Scientist: The target is an alpha/beta hydrolase from Weissella, possibly just one domain: MAVSRLSFYSKTLKMNTSVNIVLPEHPTGSGKTLLLLHGLGEDENAWLNQTRLTDYASETDITIIMPRVDRSYYTSRDGESQYFEYISQELLQRCRAWFHLSDQRSQTFIAGTSMGGFGALKTD

The starting design is a 70-residue minibinder: MRPPFLYRDDRTVTVASDDDDDSLEVVLLLARILFGPDSTATVRRLDDGSVLVEFRNGGRVVRFIIRFRR

Where do they meet?

Colleague: The binder's first strand forms backbone hydrogen bonds with target I110 and G112. Its first helix covers a hydrophobic patch including target L34, W47, L53, Y56 and F109. All structures and outcomes here are computed, with nothing measured experimentally.

Scientist: Call the best design so far the parent sequence, and let each variant build on it. What about D21N with E25D?

Colleague: In the helix, D21 makes no steady contact, while E25 forms a salt bridge with target K32 and touches I62. Predicted binding is essentially unchanged, so the parent sequence stays. The binder shifts, and the shorter aspartate leaves I62 but keeps the bridge, which may be enough.

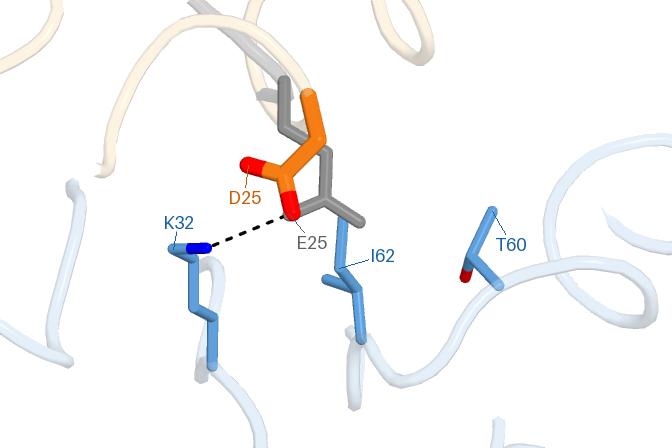
E25D near target K32, T60 and I62, with the old side chain gray, the new one orange and target residues blue. The close-ups each come from a single predicted structure, whose polar contacts are dashed; some don't hold up in repeat predictions, and the text doesn't count them.

Scientist: And S17A with I33A?

Colleague: Strand residue S17 rests on target F109, and helix residue I33 on target W47, T51, L53 and Y56. The pair is computed to be favorable and is kept. A17 still meets F109, while A33 touches L53 and gains a backbone hydrogen bond with target R52. A smaller side chain may let the helix settle closer, though either substitution could be responsible.

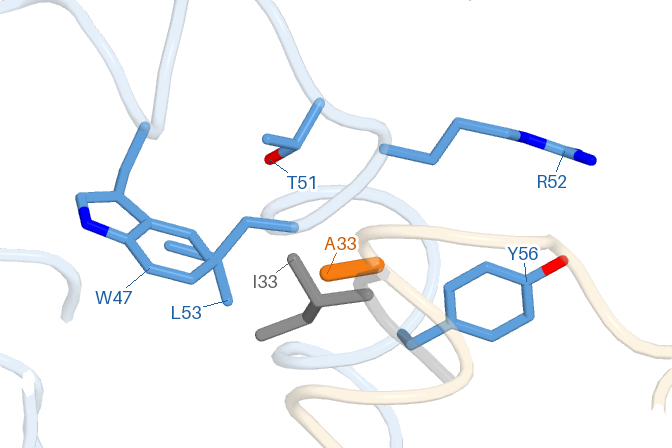
I33A among target W47, T51, R52, L53 and Y56.

Scientist: What do T12Q, D18E and D22Y do?

Colleague: Strand residue T12 grazes target S114. Loop residue D18 and helix residue D22 form salt bridges with target R105 and K32, respectively. This variant is predicted to bind more weakly and is dropped. Q12 and E18 only brush the target, and Y22 lies against K32 and F109 uncharged. Losing both bridges probably contributes.

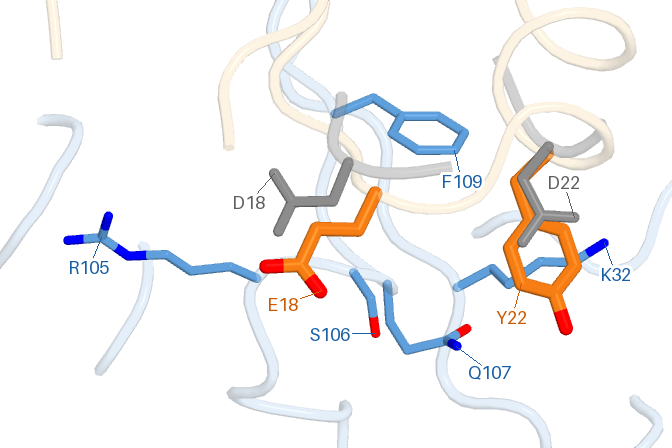
D22Y and D18E near target K32, R105, S106 and F109.

Scientist: What about A17L alone?

Colleague: A17 sits against target F109. The substitution is predicted to diminish binding, so alanine stays. Leucine still reaches F109, but binder D18 loses its salt bridge and binder R69 its hydrogen bonds to the target backbone. The added bulk may displace these neighbors.

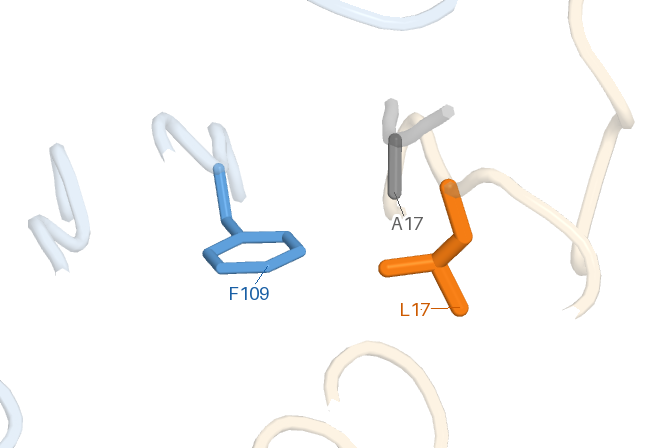
A17L beside target F109.

Scientist: And V13I?

Colleague: V13, in the first strand, lies against target G112. Predicted binding is improved, and I13 joins the parent sequence. Its partner is still G112, so the contacts don't explain the gain, though an extra methyl group might fill space better.

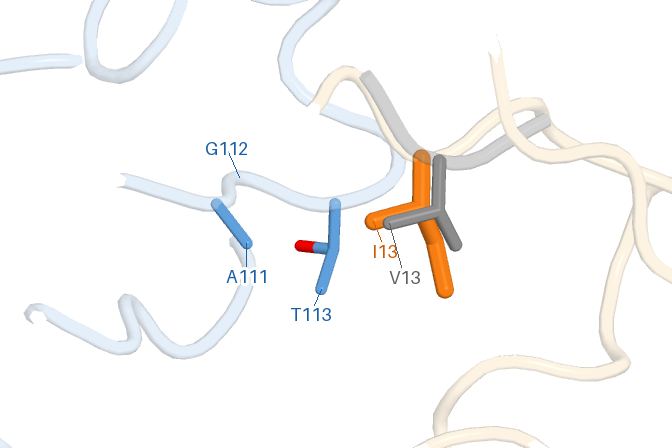
V13I beside target A111, G112 and T113.

Scientist: What happens with the charge reversal R69D?

Colleague: R69, in the binder's tail, hydrogen-bonds to the backbone of target R105 and T108, despite R105's nearby positive charge. The reversal is computed to be unfavorable and is discarded. Aspartate gains a salt bridge with R105, but cannot donate hydrogen bonds to backbone carbonyls, which apparently matter more.

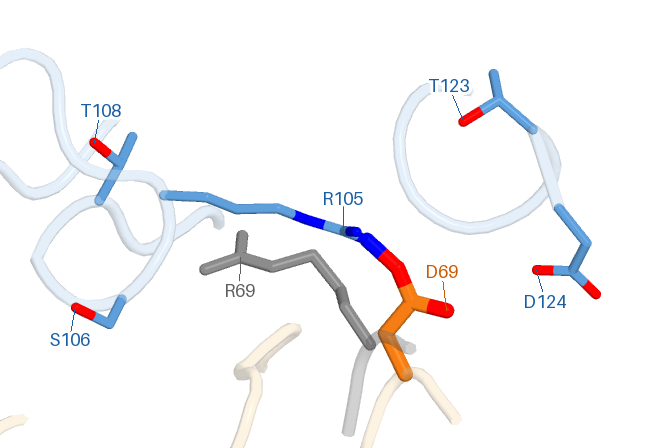
R69D near target R105, S106 and T108.

Scientist: How about V15E with D22P?

Colleague: Strand residue V15 skims target I110 and A111, while D22 meets target K32 and F109. The pair is predicted to destabilize the complex severely and is rejected. No reliable arrangement emerges, so I can only suspect the charge beside nonpolar residues, or proline removing a salt bridge and constraining the helix.

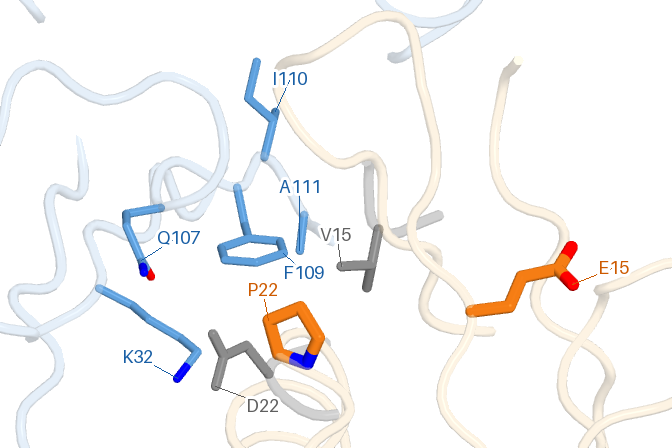
D22P and V15E with target K32, F109, I110 and A111.

Scientist: And L29Y, A33F and R69Y together?

Colleague: Helix residue L29 contacts target L53, Y56 and A57, A33 meets R52 and L53, and R69 holds the target backbone. Predicted binding is greatly reduced, and none is kept. The binder's placement becomes uncertain. The rings may crowd the helix face, but losing arginine could also contribute.

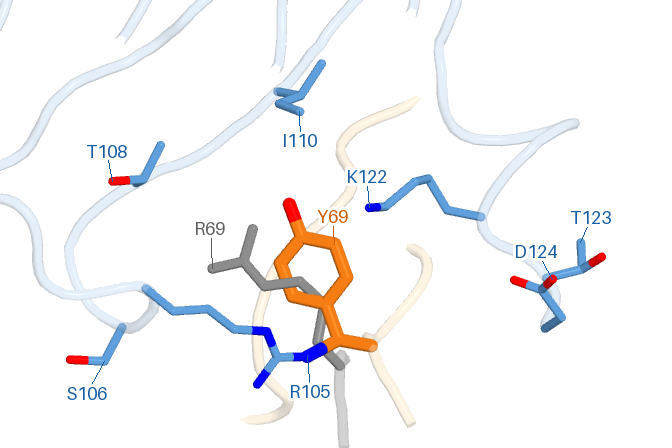
R69Y with target R105, T108 and T123.

Scientist: What about L30Y?

Colleague: L30 points from the helix toward target L36 and W47. This substitution is computed to be highly unfavorable, so leucine remains. There is no trustworthy structure to inspect, but a larger, hydroxyl-bearing ring plausibly fits this hydrophobic space poorly.

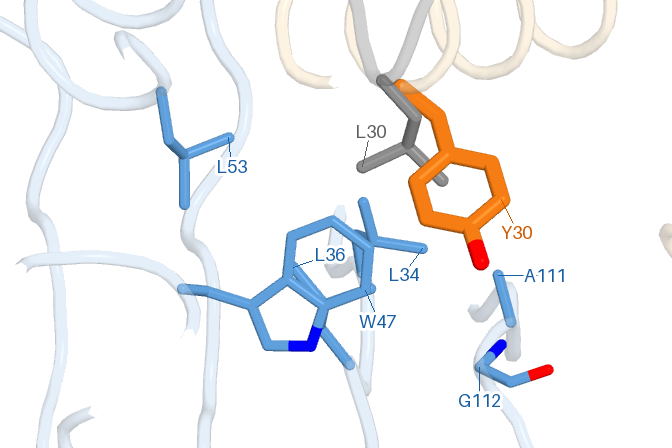
L30Y with target L34, L36, W47 and L53.

Scientist: And L29V next door?

Colleague: L29 spans target L53, Y56 and A57. The change is computed to be neutral and isn't adopted. Valine retains only A57, suggesting that the other contacts are dispensable.

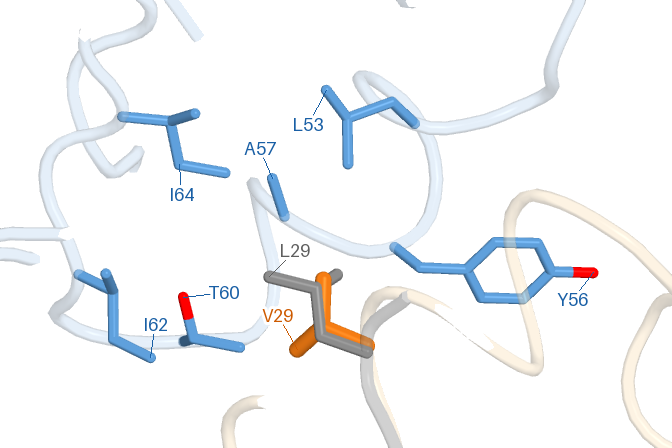
L29V near target L53, Y56 and A57.

Scientist: What of L29M, A33L and R69Q?

Colleague: L29 and A33 share target L53, and R69 bonds to target R105 and T108. The variant is predicted to bind far more weakly and is set aside, with no dependable placement. Like the aromatic trio, it enlarges residue 33 and removes R69, so both are suspects.

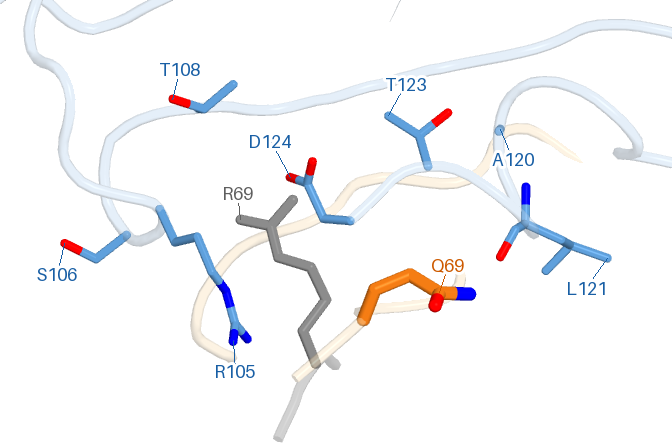
R69Q, laid onto the earlier design's pose, near target R105, T108 and T123.

Scientist: How does L29I with R32W fare?

Colleague: Both original helix residues touch target Y56, with L29 also reaching L53 and A57. Predicted binding is about the same, so neither is retained. I29 meets target A57 and T60, and W32 stays on Y56. Both positions seem accommodating.

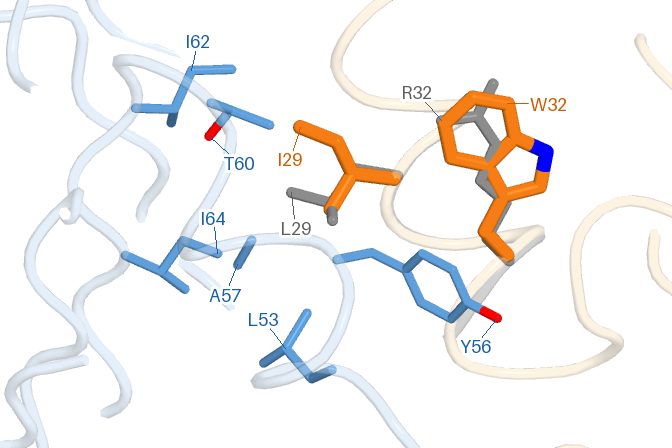
L29I and R32W near target Y56, A57 and T60.

Scientist: And A17E?

Colleague: A17 faces the ring of target F109. Glutamate is predicted to diminish binding sharply and is rejected. It finds no steady partner, the binder shifts, and binder F5 loses contacts too. Given the leucine result, this spot probably needs something small, with charge an added burden.

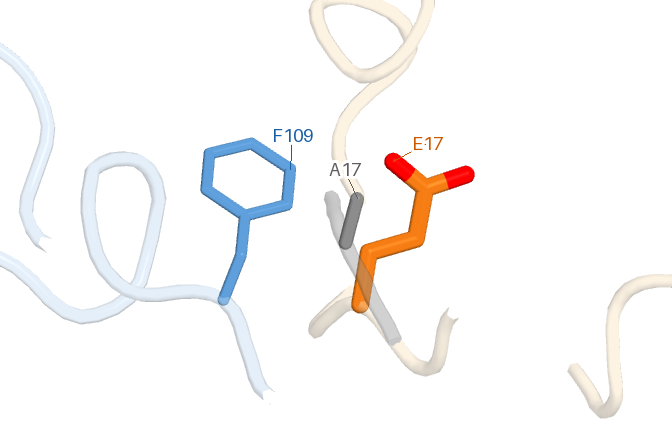
A17E beside target F109.

Scientist: What about A16L with R32Q?

Colleague: A16 pairs with target I110 through its backbone, and R32 leans on target Y56. The pair is predicted to boost binding and is carried forward. L16 keeps the hydrogen bond and reaches target F118, while Q32 remains on Y56. The new hydrophobic contact is a plausible cause, although it isn't isolated.

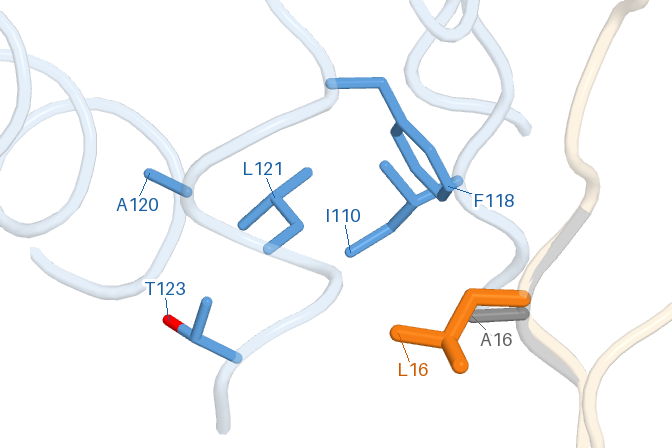
A16L near target I110 and F118.

Scientist: And M1S, R11V and L34I?

Colleague: Terminal M1 and strand residue R11 have no steady partners, while the binder's helical L34 touches target W47. This variant is predicted to bind more tightly and becomes the parent sequence. S1 stays free, V11 grazes target T113, I34 keeps W47, and binder D22 settles against target K32. These small differences don't clearly explain the gain.

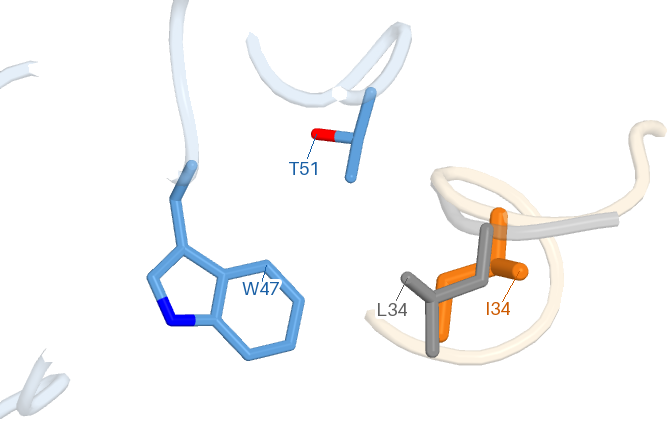
L34I beside target W47 and T51.

Scientist: What do P3Y and T14Y bring?

Colleague: Loop residue P3 has no lasting contact. T14 pairs with the backbone of target G112 and touches M115. Predicted binding is effectively unchanged, so neither is adopted. Y3 reaches target Q50, and Y14 preserves both contacts, perhaps because backbone pairing can accommodate different side chains.

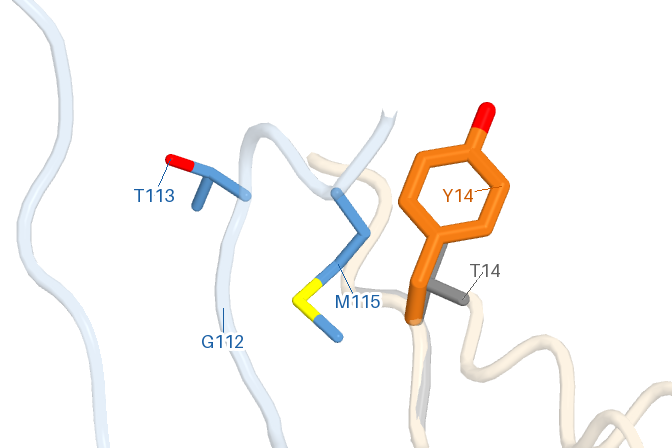
T14Y near target G112, T113 and M115.

Scientist: What about L29M by itself?

Colleague: L29 now touches target L53, Y56, A57 and T60. Methionine is computed to make little difference, and leucine stays. The flexible chain trades L53 for target I64. This suggests that M29 alone didn't cause the earlier loss with A33L and R69Q.

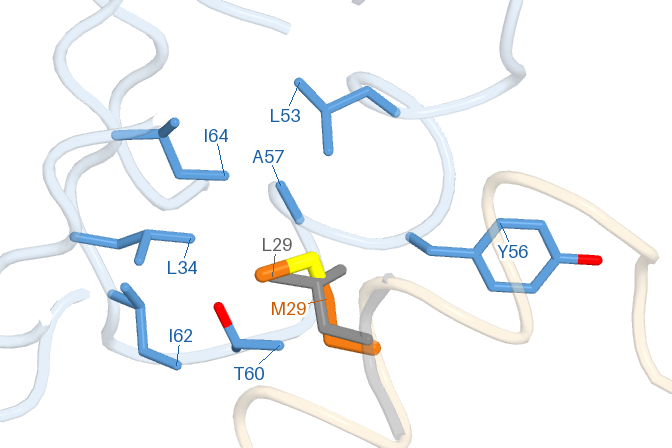
L29M among target L53, Y56, A57, T60 and I64.

Scientist: And D18Y, D22Q and G49Y?

Colleague: D18 and D22 pair with target R105 and K32, while G49, in the third strand, has no steady partner. Together they are predicted to destabilize the complex, so the variant is dropped. Y18 still touches R105 and S106, Q22 touches F109, and Y49 stays free. Both salt bridges and binder R69's hydrogen bonds disappear, probably explaining the loss.

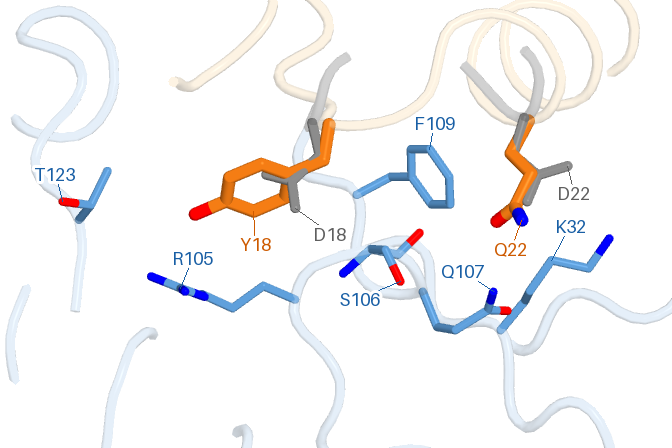
D22Q and D18Y near target K32, R105, S106 and F109.

Scientist: How about T14V, Q32E and S39A?

Colleague: T14 meets target G112 and M115, Q32 rests on target Y56, and loop residue S39 lacks a stable contact. Predicted binding is reduced, and the parent sequence stands. V14 keeps its backbone bond but swaps M115 for target L121, E32 keeps Y56, and A39 stays free. Binder D22 also sits less snugly against target K32. Altered packing or the added charge could be responsible.

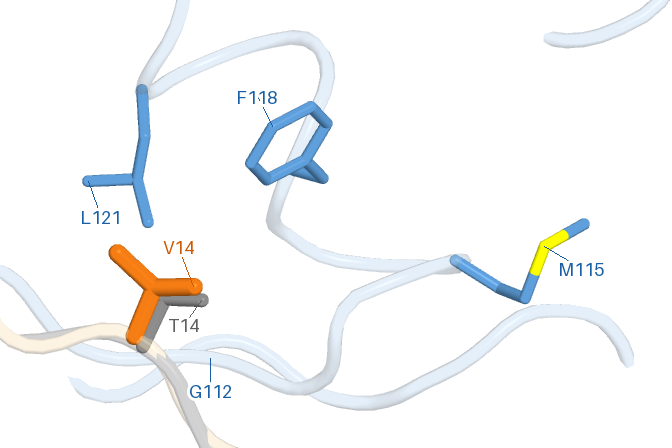
T14V near target G112, M115 and L121.

Scientist: Which design comes out best overall?

Colleague: It carries M1S, R11V, V13I, A16L, S17A, R32Q, I33A and L34I, and is predicted to bind far more tightly than the start, with a confidently modelled interface: SRPPFLYRDDVTITVLADDDDDSLEVVLLLAQAIFGPDSTATVRRLDDGSVLVEFRNGGRVVRFIIRFRR

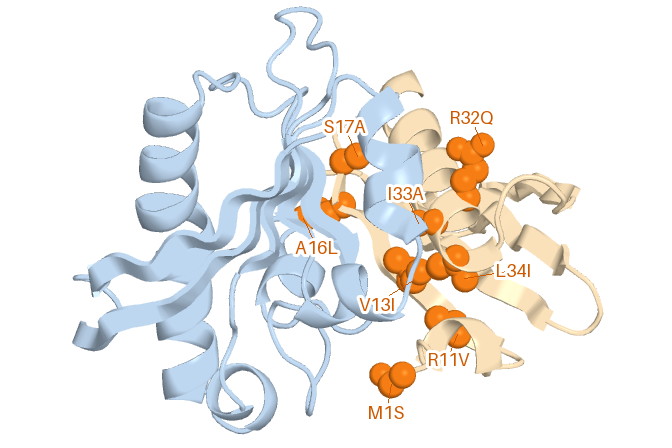
The final complex, with the target pale blue, the binder pale orange and side chains that differ from the start as orange spheres.

Scientist: So what does this target want from a binder?

Colleague: The predictions favor a strand paired through binder positions 14 and 16 with target G112 and I110, carrying isoleucine at 13, leucine at 16 and a small residue at 17. On the helix, they favor hydrophobic V26, L30 and I34, with alanine at 33, while position 29 accepts several aliphatic side chains or methionine. Around that core, they favor aspartates at 18 and 22 facing target R105 and K32, and arginine at 69 bonding to the target backbone.

They argue against bulk or charge at 17, tyrosine at 30 and aspartate at 69. Enlarging 33, replacing the two aspartates, or introducing E15 and P22 also looks risky, though that evidence, like the support for L16, A33 and I34, comes only from combined substitutions.